User: The target is a sulfur transfer protein involved in thiamine biosynthesis, from Halobacteria.

Target sequence: MRVTVDVKGETTHEIDLEELGTAGGSGGRSEPTYADLLGAVDLSPHEVSVLVDGRPVPEDQPVDSDEVTVLRLIKGGAA

Starting nanobody, numbered sequentially: QVQLVESGGGLVQAGGSLRLSCAASGSISSIDMMGWYRQAPGKERELVAAIFPIVGVTYYADSVKGRFTISRDNAKNTVYLQMNSLKPEDTAVYYCAAYTRSDGRMYWGQGTQVTVSS

Here is the predicted structure of the unmutated complex.
């Protein structure tokens, strides 16, 4: 499944969950989470909020949407 | 636990302005996001505007961008929604909401009616 990750005010990424989630193999694979998705675009869960359908989602929740909005929350550090 | 109390709704003519207020109380130190949602009859509740209180970052739905402004008062733990250039399509019950990262929960107010007459 490909997920559109819109980092608001910056750029949009297309991330293939199959490449994130299946890399762990049959014995150790977990479903990729929103935290894993953020790692693929070099963002920390502590520096952003992830929104799905306008509502924040916990970063440790498995990815269940193909459209994700990311808002930066870094105080005074990033623009 | 977070309690949210909305105020400021009412009847207003199209093209007019209205300001909503939402006061938060309870375990407010854990709030990561406050926002306004709205629900018109027969429609799903949708995000209108959000603010992340620590950093002051704001977000707006495309349908209200340029017309609505969210702001907050740190001293009172209150967020405001300034609604300008109101349209009949803005008619809805407006809900204040807060997201707490510590427990991953959304907290909701009871809602305030906004009615925009033509």
């Amino acid at each position: 499944m490909r997920v559109t990750v819109d980092v608001k005010g910056e750029t949009t990424h297309e991330i293939d969950l199959e490449e994130l989630g299946t890399a762990g193999g049959s014995g150790g694979r977990s479903e990729p989470t929103y935290a894993d998705l953020l790692g693929a675009v070099d963002l920390s869960p502590h520096e952003v909020s992830v929104l799905v359908d306008g509502r924040p989602v916990p970063e440790d929740q498995p990815v269940d949407s193909d459209e994700v909005t990311v808002l930066r929350l870094i105080k005074g550090g990033a623009a | 636990q977070v309690q949210l109390v909305e105020s400021g709704g009412g009847l207003v003519q199209a093209g007019g302005s209205l300001r909503l207020s939402c006061a938060a109380s309870g375990s407010i130190s854990s709030i990561d996001m406050m926002g306004w949602y709205r629900q018109a009859p027969g429609k799903e509740r949708e995000l209108v505007a959000a603010i992340f209180p620590i950093v002051g970052v704001t977000y707006y739905a495309d349908s209200v961008k340029g017309r609505f402004t969210i702001s907050r008062d740190n001293a009172k733990n209150t967020v405001y929604l300034q609604m300008n250039s109101l349209k009949p399509e803005d008619t809805a019950v407006y809900y204040c909401a807060a997201y707490t990262r510590s427990d991953g929960r959304m907290y909701w107010g009871q809602g305030t009616q906004v009615t925009v007459s033509s």

Expert: Every structure and binding outcome here is computed, and none is measured.

User: Indicate whether Met33Trp/Ile54Arg/Asp103Ser in the binder raises, lowers or preserves predicted binding.

Expert: It lowers it. Met33 rests against target Pro56, while Ile54 and Asp103 have no steady contact. The variant has no reliable pose. Tryptophan may be too bulky, but the replacements cannot be judged separately.

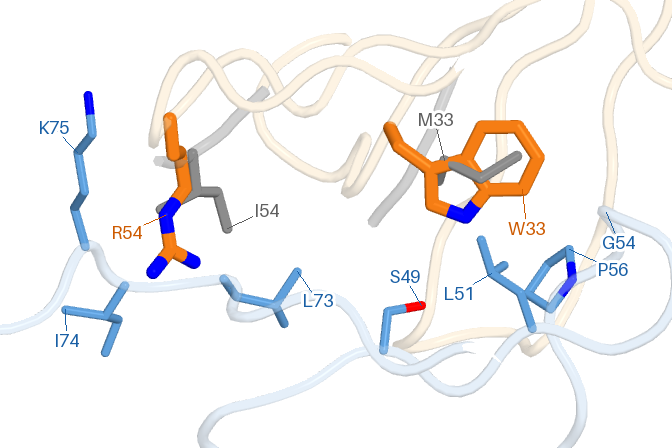
Met33Trp and Ile54Arg near target Pro56 and Leu73, with old side chains gray, new ones orange and target residues blue. In every panel, a dashed line is a polar contact in that particular model; the text follows the consensus of the predictions, so the two can differ.

User: Is the binder predicted to be worse after Met33Phe than the running best?

Expert: No, it binds about the same. Phenylalanine keeps the nonpolar contact with target Pro56, while binder Val55 loses touch with target Leu73. The starting design remains the running best.

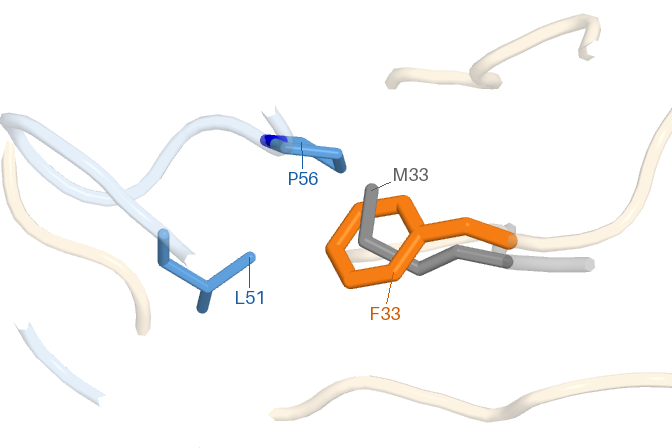
Met33Phe beside target Leu51 and Pro56.

User: Which direction does predicted binding move with Phe52Gly/Tyr59Leu/Tyr99Ile?

Expert: Downward. Phe52 covers target Ser49, Leu71 and Leu73, Tyr59 meets target Lys8 and Leu71, and Tyr99 lies against target Pro56. Removing these rings together probably sacrifices too much packing, and no convincing pose remains.

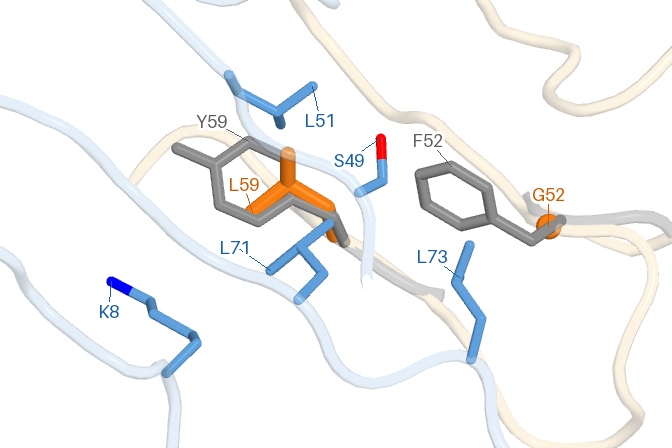
Tyr59Leu and Phe52Gly overlaid on the earlier pose, near target Lys8, Leu71 and Leu73.

User: Does Val55Glu/Tyr59Glu/Tyr99Met compromise recognition of the target?

Expert: Yes, predicted recognition suffers, and the binding position becomes uncertain. Val55 and Tyr59 touch target Leu73 and Leu71, respectively, and leucines make poor partners for charged glutamates. Losing the Tyr99 ring from target Pro56 could also contribute.

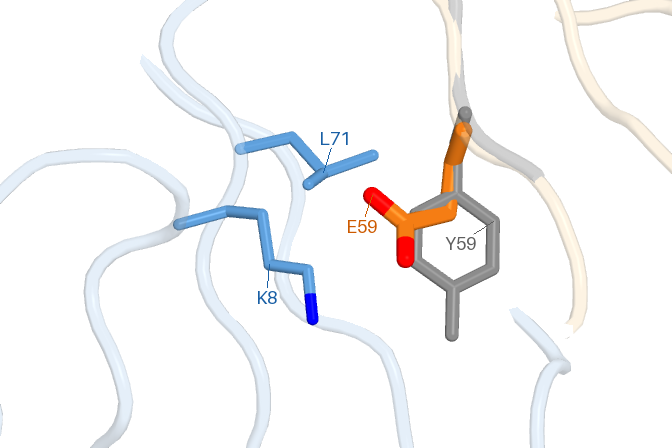
Tyr59Glu overlaid on the earlier pose, near target Lys8 and Leu71.

User: Does the binder attach better after Val55Phe/Val57Glu/Arg101Val?

Expert: No, it is predicted to attach less well, without a dependable pose. Arg101 hydrogen-bonds to the backbone of target Pro45 and Val48, which a valine side chain cannot do. That is only one possible cause, since the variant also adds bulk by target Leu73 and charge where Val57 grazes target Arg72.

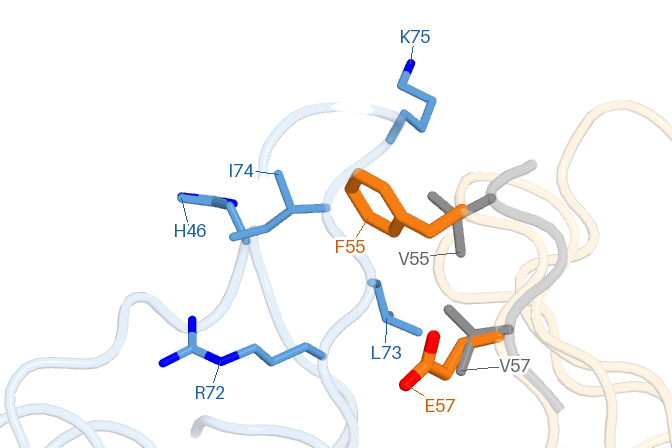
Val55Phe and Val57Glu overlaid on the earlier pose, near target Arg72 and Leu73.

User: Indicate what Tyr59Val does to predicted binding.

Expert: It lowers it, and this replacement alone leaves the pose unresolved. Valine is probably too short to cover the surface that the tyrosine ring meets at target Lys8 and Leu71.

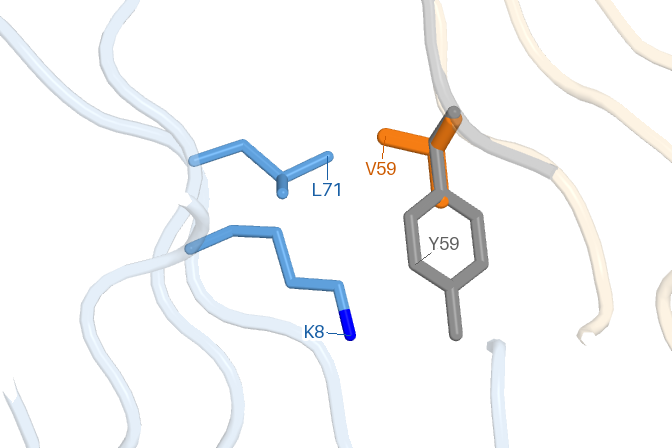
Tyr59Val overlaid on the earlier pose, near target Lys8 and Leu71.

User: Is the binder worse after Met33Phe/Phe52Val/Arg101Lys than the running best?

Expert: No, it is predicted to bind far better and becomes the running best. Phe33 now reaches target Ser49, Leu51 and Leu71 as well as Pro56. Val52 gives up target Ser49 but holds Leu71 and Leu73. Lys101 keeps the backbone hydrogen bonds and adds a salt bridge to target Glu59.

Elsewhere, binder Asp32 gains contact with target Leu73, and binder Tyr59 leaves target Leu71. Binder Val57 meets target Lys8, and binder Lys65 comes near that same positive charge.

Met33Phe alone changes little, so the combination appears to matter. Perhaps shrinking position 52 makes room for the ring at 33, though the lysine may share the credit.

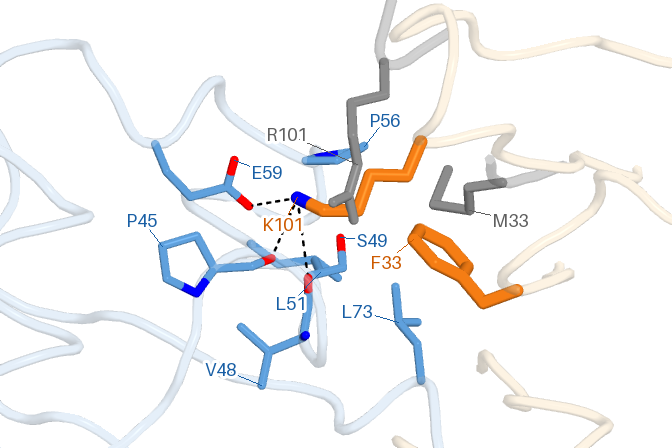
Arg101Lys and Met33Phe near target Pro45, Val48, Leu51, Pro56 and Glu59.

User: Which way does predicted binding go with Phe33Lys?

Expert: Sharply downward, with no credible pose. Phe33 fills the largely nonpolar patch formed by target Ser49, Leu51, Pro56 and Leu71. Lysine would remove the ring and bury a charge where nothing compensates for it.

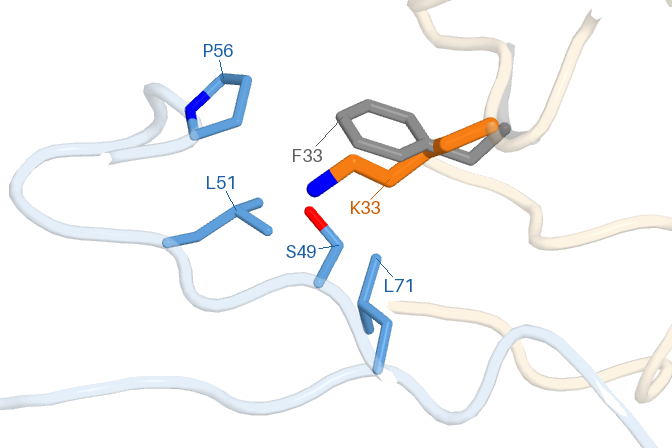
Phe33Lys overlaid on the earlier pose, near target Ser49, Leu51, Pro56 and Leu71.

User: Does Tyr99Asp compromise recognition?

Expert: Yes, severely, according to the prediction. Tyr99 lies against target Pro56, whereas the variant has no clear placement. Aromatic rings pack well against proline, and a short, charged aspartate is probably a poor substitute.

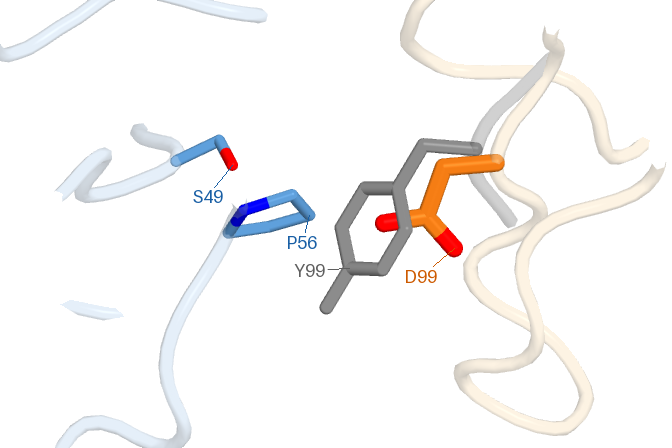
Tyr99Asp overlaid on the earlier pose, near target Ser49 and Pro56.

User: Does the binder attach better after Ile54Arg?

Expert: Yes, it is predicted to attach better, and the replacement is carried forward. Both side chains merely brush target Leu73 and Lys75, so the contacts do not explain the gain. The earlier setback involving Ile54Arg may reflect its companion replacements or the different background.

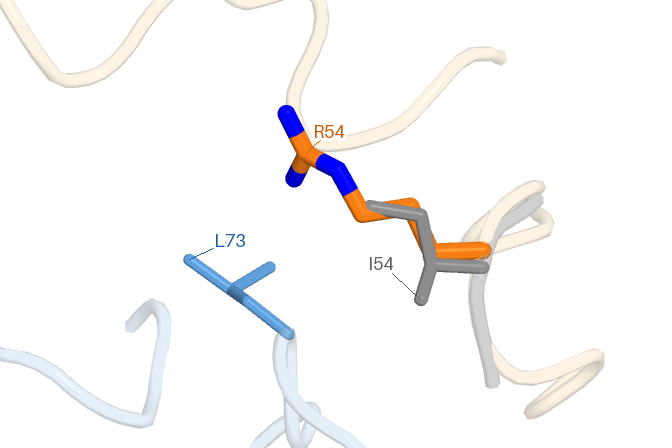
Ile54Arg beside target Leu73.

User: Indicate whether Tyr99Pro raises, lowers or preserves predicted binding.

Expert: It lowers it. Proline still touches target Pro56, but binder Lys101 loses its salt bridge to target Glu59 and picks up contact with Leu73. Proline's constrained backbone may reshape CDR3, suggesting that position 99 also helps place the lysine.

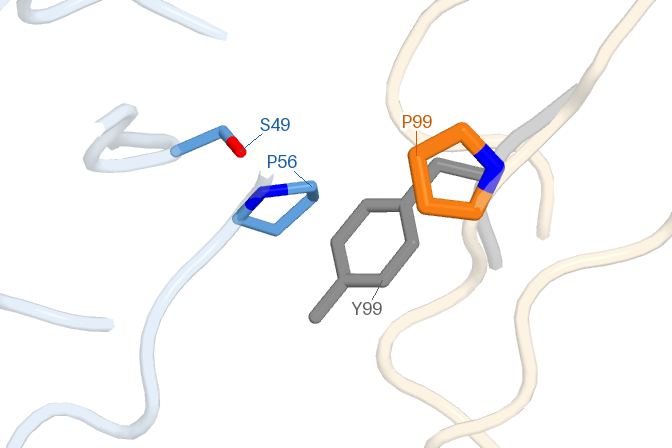
Tyr99Pro beside target Ser49 and Pro56.

User: Is the binder worse after Thr58Tyr than the running best?

Expert: Yes, it is predicted to bind far worse. Thr58 only skims target Lys8, yet the variant has no trustworthy pose. So light a contact cannot explain the loss, although a large ring might disturb neighboring binder residues Val57 and Tyr59.

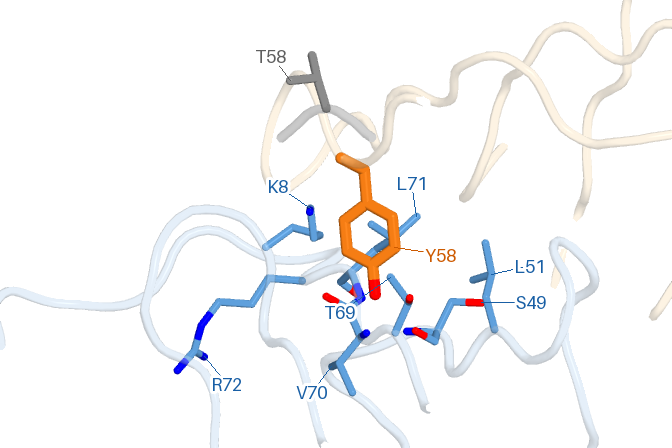
Thr58Tyr overlaid on the earlier pose, near target Lys8, Thr69 and Leu71.

User: Which direction does predicted binding move with Asp32Ser?

Expert: Upward, making this the running best. Both residues sit against target Leu73, so no new contact accounts for the gain. A small, neutral serine is plausibly easier to tuck beside leucine than a carboxylate, which prefers water.

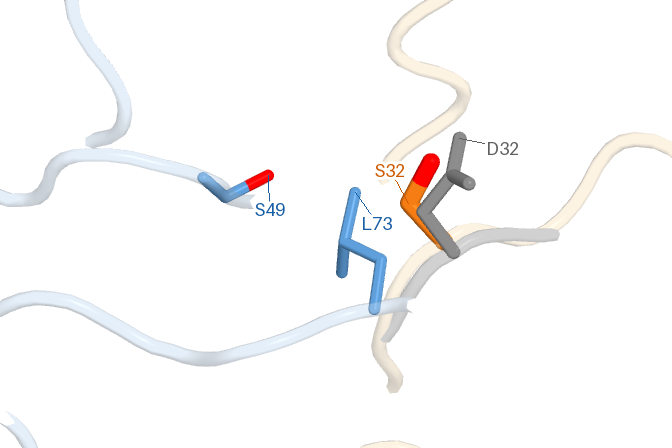
Asp32Ser beside target Ser49 and Leu73.

User: Does Phe33Leu/Val52Leu/Tyr99His compromise recognition?

Expert: Yes, predicted recognition falls steeply, and no firm pose emerges. Phe33 and Tyr99 share target Pro56, while Val52 meets target Leu71 and Leu73. The leucines keep their positions nonpolar, so shape may matter, but the smaller, more polar histidine could equally be responsible.

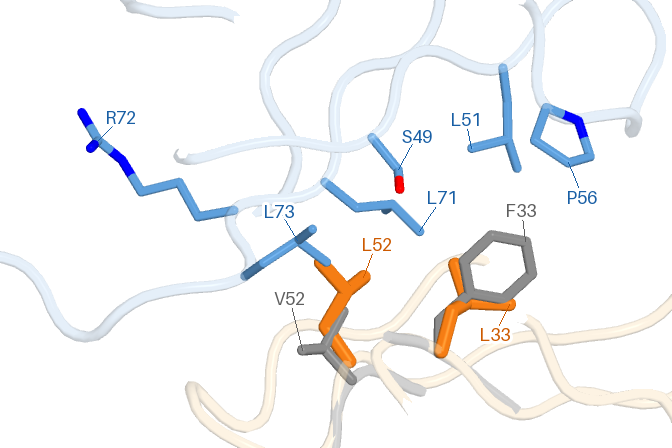
Phe33Leu and Val52Leu overlaid on the earlier pose, near target Leu51, Pro56, Leu71 and Leu73.

User: Does the binder attach better after Ser32Thr/Phe33Trp/Tyr99Arg?

Expert: No, it is predicted to attach far less well, and its placement is uncertain. Threonine adds a branch by target Leu73, tryptophan may overfill the Phe33 site, and arginine brings charge to target Pro56. Their individual effects remain unknown.

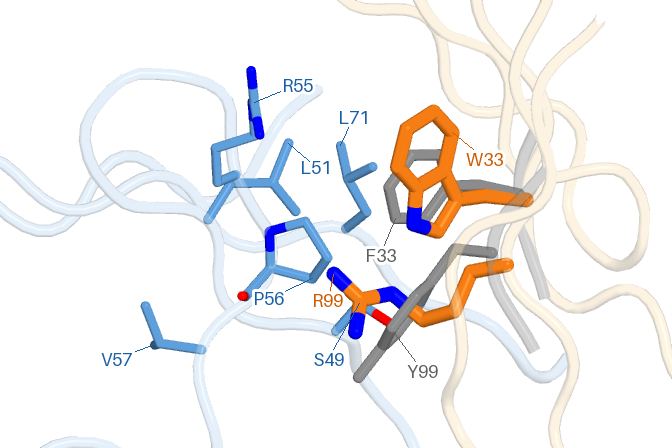
Phe33Trp and Tyr99Arg overlaid on the earlier pose, near target Ser49, Leu51, Pro56 and Leu71.

User: Indicate what Ser32Phe/Val57Leu/Tyr99Ile does to predicted binding.

Expert: It lowers it greatly, leaving no reliable pose. The variant enlarges side chains already touching target Leu73 and Lys8, and takes the Tyr99 ring away from target Pro56. Crowding, lost packing or both could be the cause.

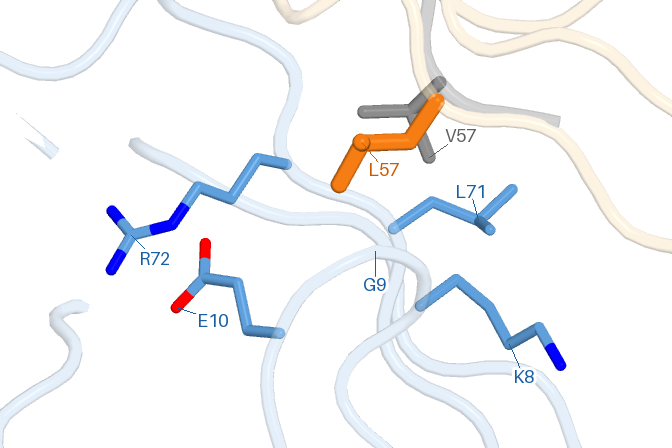
Val57Leu overlaid on the earlier pose, near target Lys8, Leu71 and Arg72.

User: Is the binder worse after Tyr59Phe than the running best?

Expert: No, predicted binding is about the same, and the running best keeps tyrosine. Both rings lie against target Lys8 and Thr69. Together with the earlier loss from valine, this suggests that the ring matters and the hydroxyl is dispensable.

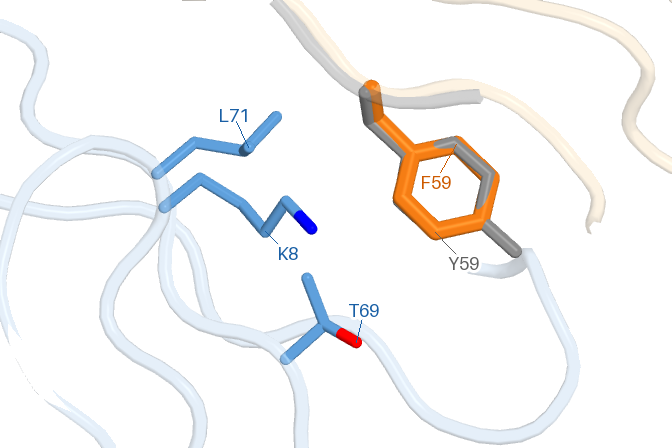
Tyr59Phe beside target Lys8, Thr69 and Leu71.

User: Which design is best overall?

Expert: The one carrying Asp32Ser/Met33Phe/Phe52Val/Ile54Arg/Arg101Lys. It is predicted to bind far better than the start, and its interface is modelled with confidence.

Its sequence is: QVQLVESGGGLVQAGGSLRLSCAASGSISSISFMGWYRQAPGKERELVAAIVPRVGVTYYADSVKGRFTISRDNAKNTVYLQMNSLKPEDTAVYYCAAYTKSDGRMYWGQGTQVTVSS

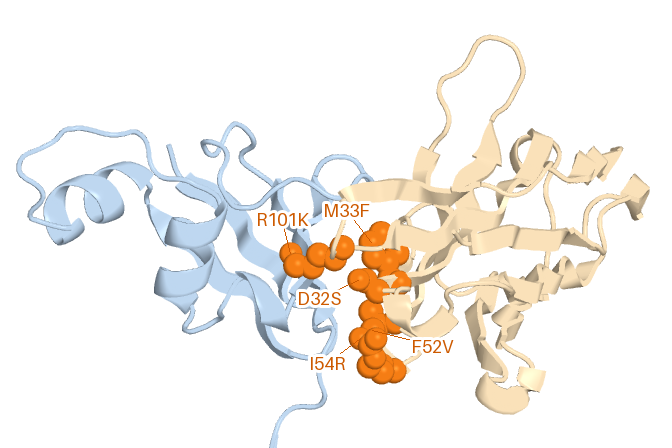
The final complex, with the target pale blue, the binder pale orange and side chains that differ from the start as orange spheres.

User: What does this target want from a binder?

Expert: The predictions favor close nonpolar packing around target Leu51, Pro56, Leu71 and Leu73. Binder Phe33 fills the center, paired with a compact Val52, while Tyr99 and Met106 also cover Pro56. Small, neutral Ser32 and nonpolar Val55 sit against target Leu73.

Around that center, they favor an aromatic ring at binder position 59 against target Lys8 and Thr69, with Val57 alongside. Binder Lys101 supplies hydrogen bonds to the backbone of target Pro45 and Val48 and a salt bridge to target Glu59. Binder Arg54 helps for reasons the contacts leave unclear. Framework residues Tyr37 and Leu47 meet target Gly54, the tyrosine through a hydrogen bond to its backbone, though no variant tests them.

The predictions argue against lysine at binder position 33, aspartate or proline at 99, valine at 59 and tyrosine at 58. Extra bulk at 32, 33 or 57 also looks unfavorable, but that evidence comes only from combined replacements.